# Mutating a nanobody against a TIGR01244 family phosphatase

The target was a TIGR01244 family phosphatase from Pseudomonadota, possibly a single domain of it.

Target sequence: MQVNQLTAQLSISAQLSPKELAQAAENGFTTIICNRPDQESGNEAPSEIMQTECEEHGMQWCYLPVTPQQITDQQVVEFGRLLDESAGQVLAYCRTGMRAAKLWALSQAGNLPLSEILTSASSAGYDLTDLSDRINNLAK

Starting nanobody, numbered sequentially: QVQLQESGGGLVQAGGSLRLSCAVSGIDSSRLINYWYRQAPGKQRELVAIIRRDGSTRYADSAKGRFTISRDNTKNTVYLQMDNLKPEDTAVYYCNAWRRVDGYWGQGTQVTVSS

The two are predicted to dock like this:
Amino acid sequence: MQVNQLTAQLSISAQLSPKELAQAAENGFTTIICNRPDQESGNEAPSEIMQTECEEHGMQWCYLPVTPQQITDQQVVEFGRLLDESAGQVLAYCRTGMRAAKLWALSQAGNLPLSEILTSASSAGYDLTDLSDRINNLAK
Amino acid sequence: QVQLQESGGGLVQAGGSLRLSCAVSGIDSSRLINYWYRQAPGKQRELVAIIRRDGSTRYADSAKGRFTISRDNTKNTVYLQMDNLKPEDTAVYYCNAWRRVDGYWGQGTQVTVSS
């Protein structure tokens, strides 16, 4: 299981299998956020299966699906709320991790400077410079 | 080895009915959570219905009131009864099942609804 740490609390990964959820719990994660819709092509594990396995390992499951082309402001607010309300380590995933990284970046608009948001994402392996205008607009 | 085999697809006129079957081998179907999915050409695969081990069910909004998922453990088979079919129901229908972390898929069966 390959994870990219984005902040002290949040790590991001590509698609997780149900079998990898035991490993996530062993690595200290307490919350899993899934940003990949159940019916997206190539997403074989239904959210109900992932949720059951998370709960078997004492982790909280959060299903917040977004499509690559249409991340809404409401989804951004909900992602930020999930981070704020989580007491422990959070692992968020989608197909590649990019959508989770974008949600985090947009959720930090007005809280962190744009340069810090982009640097944190780049250090985790995600180039989010194309979101600069949207982050600046949300920060106003 | 667990295998799923769909059958019962075909051509039907709008307003008609079809019953899809998913024959399960290699495990008792009562030990699985079973799903029906469908995929129309050029579209993403979508969930249609779920039947859980305890027999409880869940349906996608597009299927509610028209489709019924059921299981017959004596025949080791899961069914999808589809009533009042519409042209937009045209798709390949897939049986999917999970035993905890192990997932299984059938090959799919074509349903075509003519107007």

All structures and changes in binding described here were computed, and none was measured.

## Round 1: S56->K and V101->P

The nanobody's S56, in CDR2, became a positively charged lysine, and V101, in CDR3, a rigid proline. Neither had known contacts, because the starting design could not be placed reliably on the target. Computed binding went down, and the placement remained uncertain.

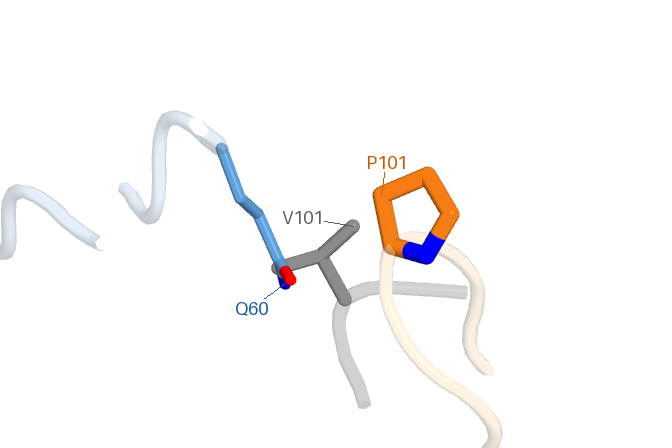
V101->P near target Q60, with the old binder overlaid on the new pose (old side chain gray, new orange, target residues blue). Dashes in these pictures mark polar contacts in a single prediction; the text goes by what most predictions agree on, which may be fewer bonds.

## Round 2: V101->P

The same proline, which restricts a loop's backbone, was tried alone in the starting design. It gave a poorer predicted binder, again without a dependable pose to show why.

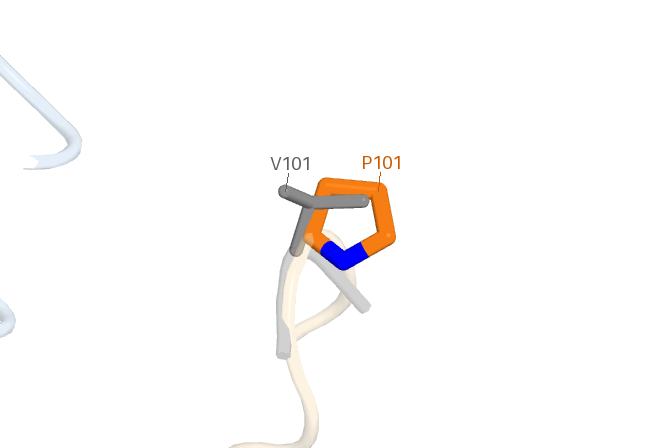
V101->P, with the old binder overlaid on the new pose and no target residue close enough to draw.

## Round 3: R58->M and R100->Y

Arginines in CDR2 and CDR3, neither with established partners, gave way to uncharged side chains. The modelled interaction got weaker. No pose settled, and the loss could not be assigned to either mutation.

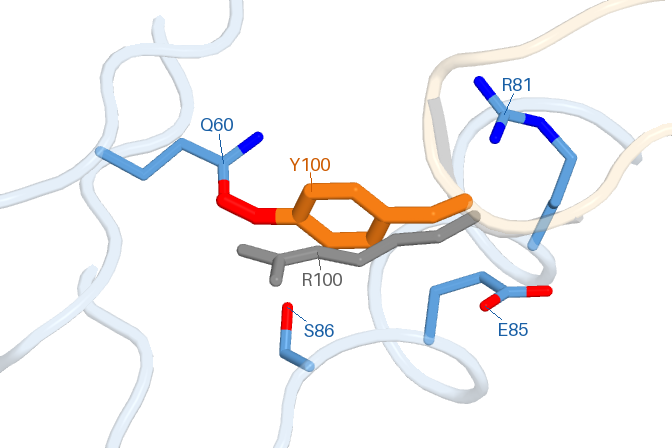
R100->Y beside target Q60, R81, E85 and S86, with the old binder overlaid on the new pose.

## Round 4: R52->K

In CDR2, R52, whose contacts were also unknown, became lysine, keeping the charge but losing the flat guanidinium group. By the model, this variant was less likely to bind, and it offered no reliable contacts to interpret.

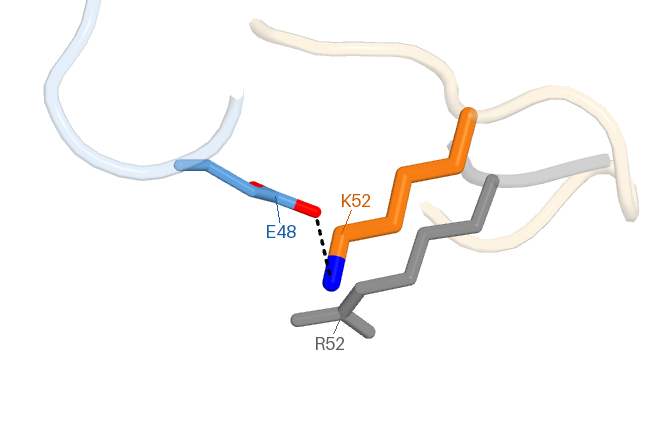
R52->K beside target E48.

## Round 5: W98->Y

W98 in CDR3, likewise without defined partners, became a smaller aromatic residue. Computed binding fell, with the nanobody's position still unresolved.

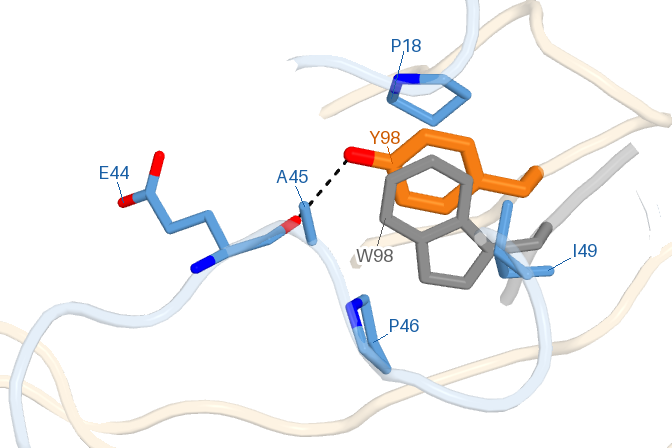
W98->Y among target P18, E44, A45, P46 and I49.

## Round 6: D102->L

A hydrophobic leucine replaced the acidic D102 of CDR3, whose partners were undetermined. The result was a poorer predicted binder with no trustworthy pose, so the starting design remained the incumbent.

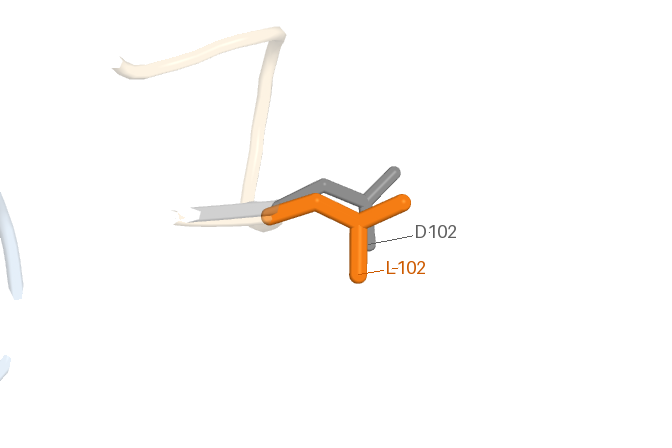
D102->L, with the old binder overlaid on the new pose and no target residue within drawing range.

## Round 7: Y35->F and R100->H

Y35 in CDR1 lost its hydroxyl, and R100 in CDR3 became the shorter histidine. Neither old residue had assignable contacts. Computed binding went up, and this variant became the incumbent.

A reliable pose now appeared. F35 lay against target P46 and I49, and H100 formed a hydrogen bond with target E56. A nonpolar ring plausibly suited the proline and isoleucine, though this round could not separate the two mutations.

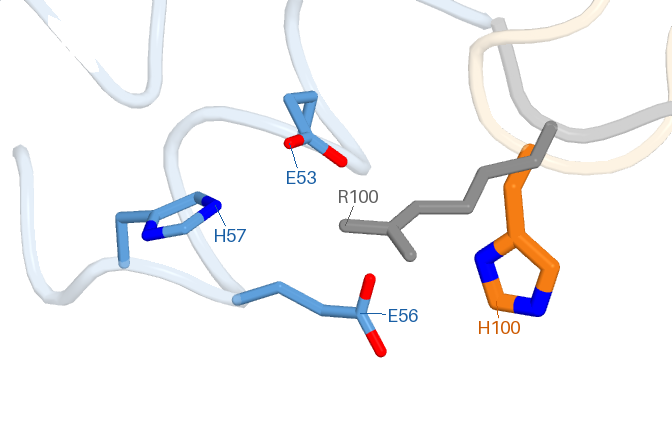
R100->H beside target E53, E56 and H57.

## Round 8: F35->Y

The hydroxyl was restored to F35, the CDR1 ring resting on target P46 and I49, while H100 stayed. The modelled interaction weakened, and the incumbent kept its place.

The pose became uncertain again, so H100 was not enough without F35. Burying a hydroxyl against nonpolar side chains costs it its hydrogen bonds to water, which may explain the preference.

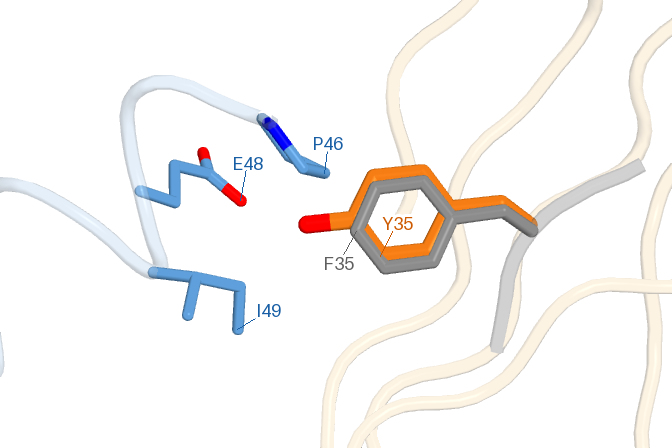
F35->Y beside target P46, E48 and I49.

## Round 9: I33->F and V101->P

In CDR1, I33, which touched target I49, became phenylalanine. In CDR3, V101, which contacted target P18, K19 and E53, became proline. The pair made a better predicted binder and was carried forward.

F33 lay against target E48, while P101 only grazed target E53. Elsewhere, the nanobody's I50, R58 and A60 gained packing against target E48, D38 and Q39, respectively, and its W98 lost touch with target P18 and P46. The nanobody seemed to have shifted its grip toward the loop containing target D38. Proline alone had lowered computed binding in round 2, but in a different background, so neither mutation could take the credit.

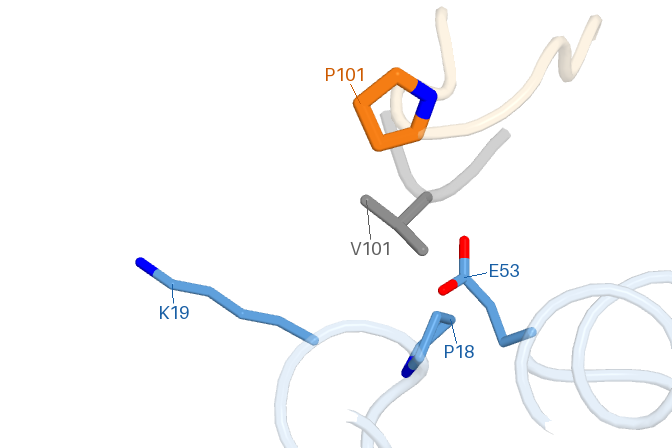
V101->P beside target P18, K19 and E53.

## Round 10: I50->P

I50 in CDR2, which sat against target E48, became proline. Computed binding dropped sharply, and no dependable pose survived. Proline lacks a backbone NH and fits poorly in a β-strand, where this position usually lies, so it may have distorted the binding face as well as removing the isoleucine's contact.

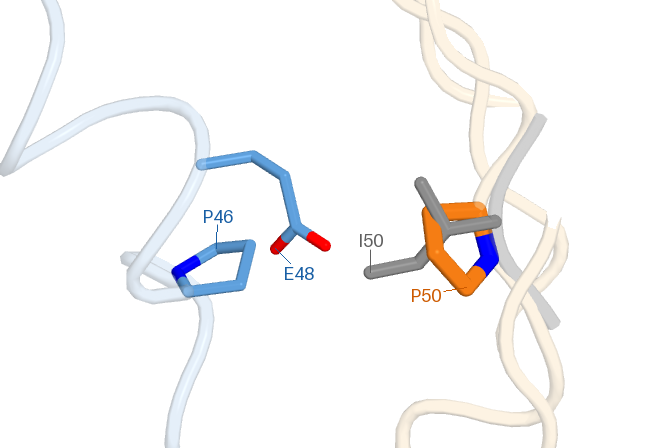
I50->P near target P46 and E48, with the variant overlaid on the earlier design's pose.

## Round 11: F35->Y

Tyrosine was tried at position 35 of the current incumbent, where F35 still rested on target P46 and I49. The variant was far less likely to bind, by the model, and could not be placed reliably. As in round 8, the patch appeared to have no good place for a hydroxyl.

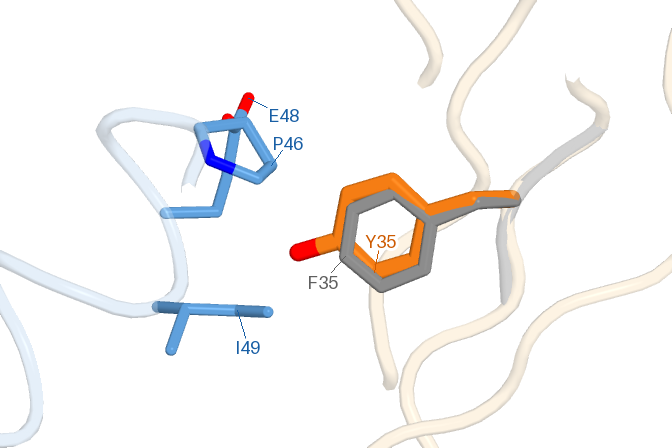
F35->Y near target P46, E48 and I49, with the variant overlaid on the earlier design's pose.

## Round 12: F35->W and R58->N

F35, on target P46 and I49, was enlarged to tryptophan. R58 in CDR2, which lay against target D38 and formed salt bridges with it and target E48, became a neutral asparagine. The modelled interaction got much weaker, and the pose was lost. The larger ring may have crowded the patch, the salt bridges may have been missed, or both.

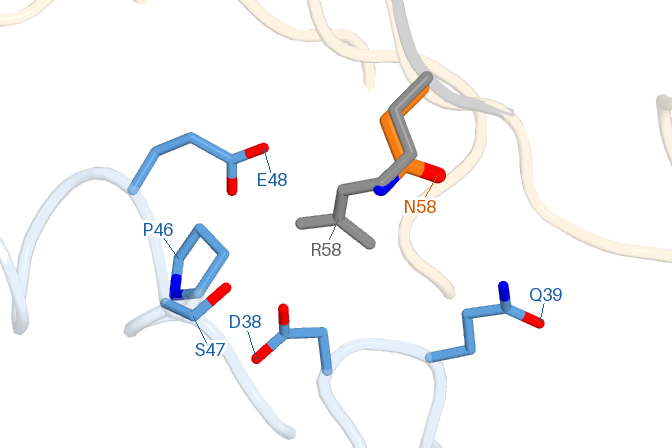
R58->N near target D38, Q39, P46, S47 and E48, with the variant overlaid on the earlier design's pose.

## Round 13: R58->E

This mutation alone reversed the charge of R58, the partner of target D38 and E48. It produced a far poorer predicted binder with no settled pose. A carboxylate facing those acids probably turned attraction into repulsion. A need for positive charge here would also fit the losses with methionine and asparagine, though neither was tried alone.

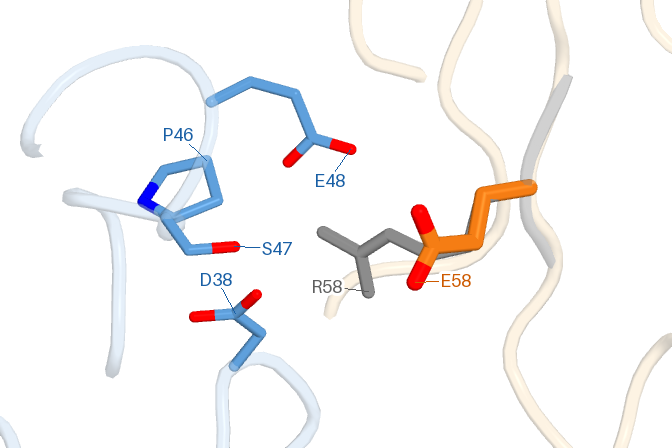
R58->E near target D38, P46, S47 and E48, with the variant overlaid on the earlier design's pose.

## Round 14: W98->Y

W98 in CDR3, which lay against target I49 and T52, became tyrosine. Computed binding rose, and the variant became the incumbent.

Y98 kept those contacts and also reached target E53, packing against it and forming a hydrogen bond. The nanobody's H100 gained contact with the same glutamate. Tyrosine probably suited this boundary between nonpolar and acidic surface. The same mutation had lowered computed binding in round 5, which suggested that its benefit depended on the pose established since.

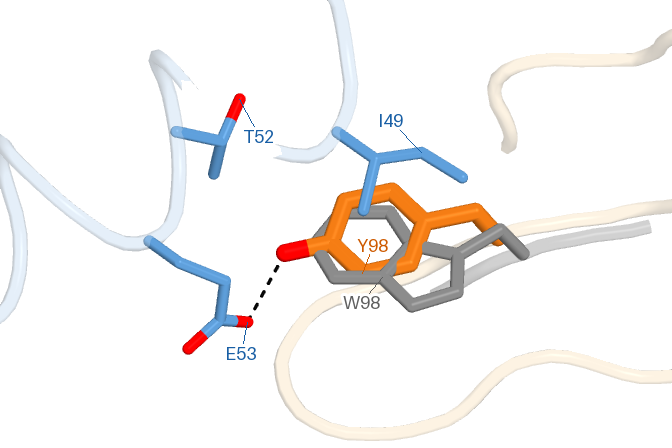
W98->Y beside target I49, T52 and E53.

## Round 15: R31->I

R31 in CDR1, which had no persistent contact with the target, became a hydrophobic isoleucine. By the model, the variant was more likely to bind, and the mutation was kept.

I31 made no lasting contact either. The nanobody's F33 gained contact with target I49, while Y98 lost touch with target T52 and H100 no longer packed against target E53. These shifts did not clearly explain the gain, which may have come indirectly through the shape of CDR1.

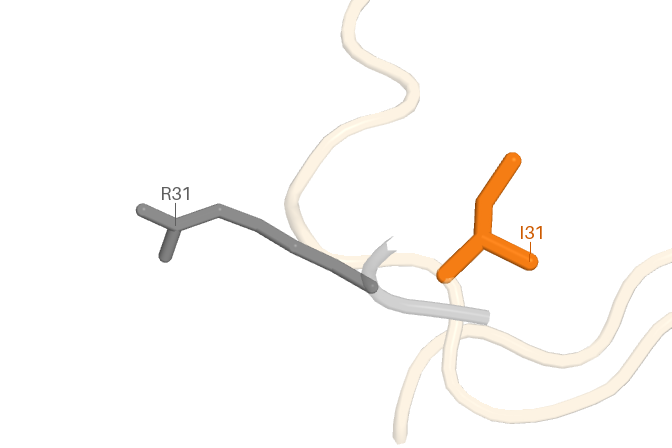
R31->I, with no target residue near enough to draw.

## The resulting design

The round 15 variant was the best overall, a far better predicted binder than the start, with a confidently modelled interface. It carried R31->I, I33->F, Y35->F, W98->Y, R100->H and V101->P.

Final nanobody: QVQLQESGGGLVQAGGSLRLSCAVSGIDSSILFNFWYRQAPGKQRELVAIIRRDGSTRYADSAKGRFTISRDNTKNTVYLQMDNLKPEDTAVYYCNAYRHPDGYWGQGTQVTVSS

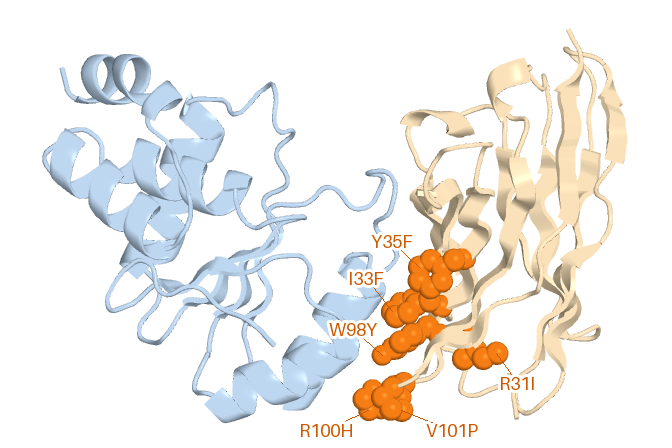
The whole final complex, with the target pale blue, the nanobody pale orange and the side chains that differ from the start as orange spheres.

## What this target wanted

The predictions favored nonpolar rings on the target's P46 and I49, surrounded by partners for its acidic residues. The nanobody's F35 covered that patch, with F33 alongside on target E48 and I49. I50 lay against target E48, and the positive charges of R52 and R58 paired with that glutamate, R58 also bridging to target D38.

In CDR3, the model favored side chains able to both pack and form hydrogen bonds. Y98 and H100 each bonded to target E53 while resting on target I49 and E56, respectively, and D102 formed a salt bridge with target K19.

The framework, never mutated, held a target loop. The nanobody's Y37, R45 and W105 met target E44, R45 through a salt bridge. Q44 and R45 made hydrogen bonds involving backbone with target S41 and G42, L47 touched target D38, and A60 and D61 engaged target Q39.

The predictions argued most strongly against a hydroxyl at nanobody position 35, proline at 50 and negative charge at 58. Tryptophan at 35 and asparagine at 58 were strongly disfavored together, but were never tested apart.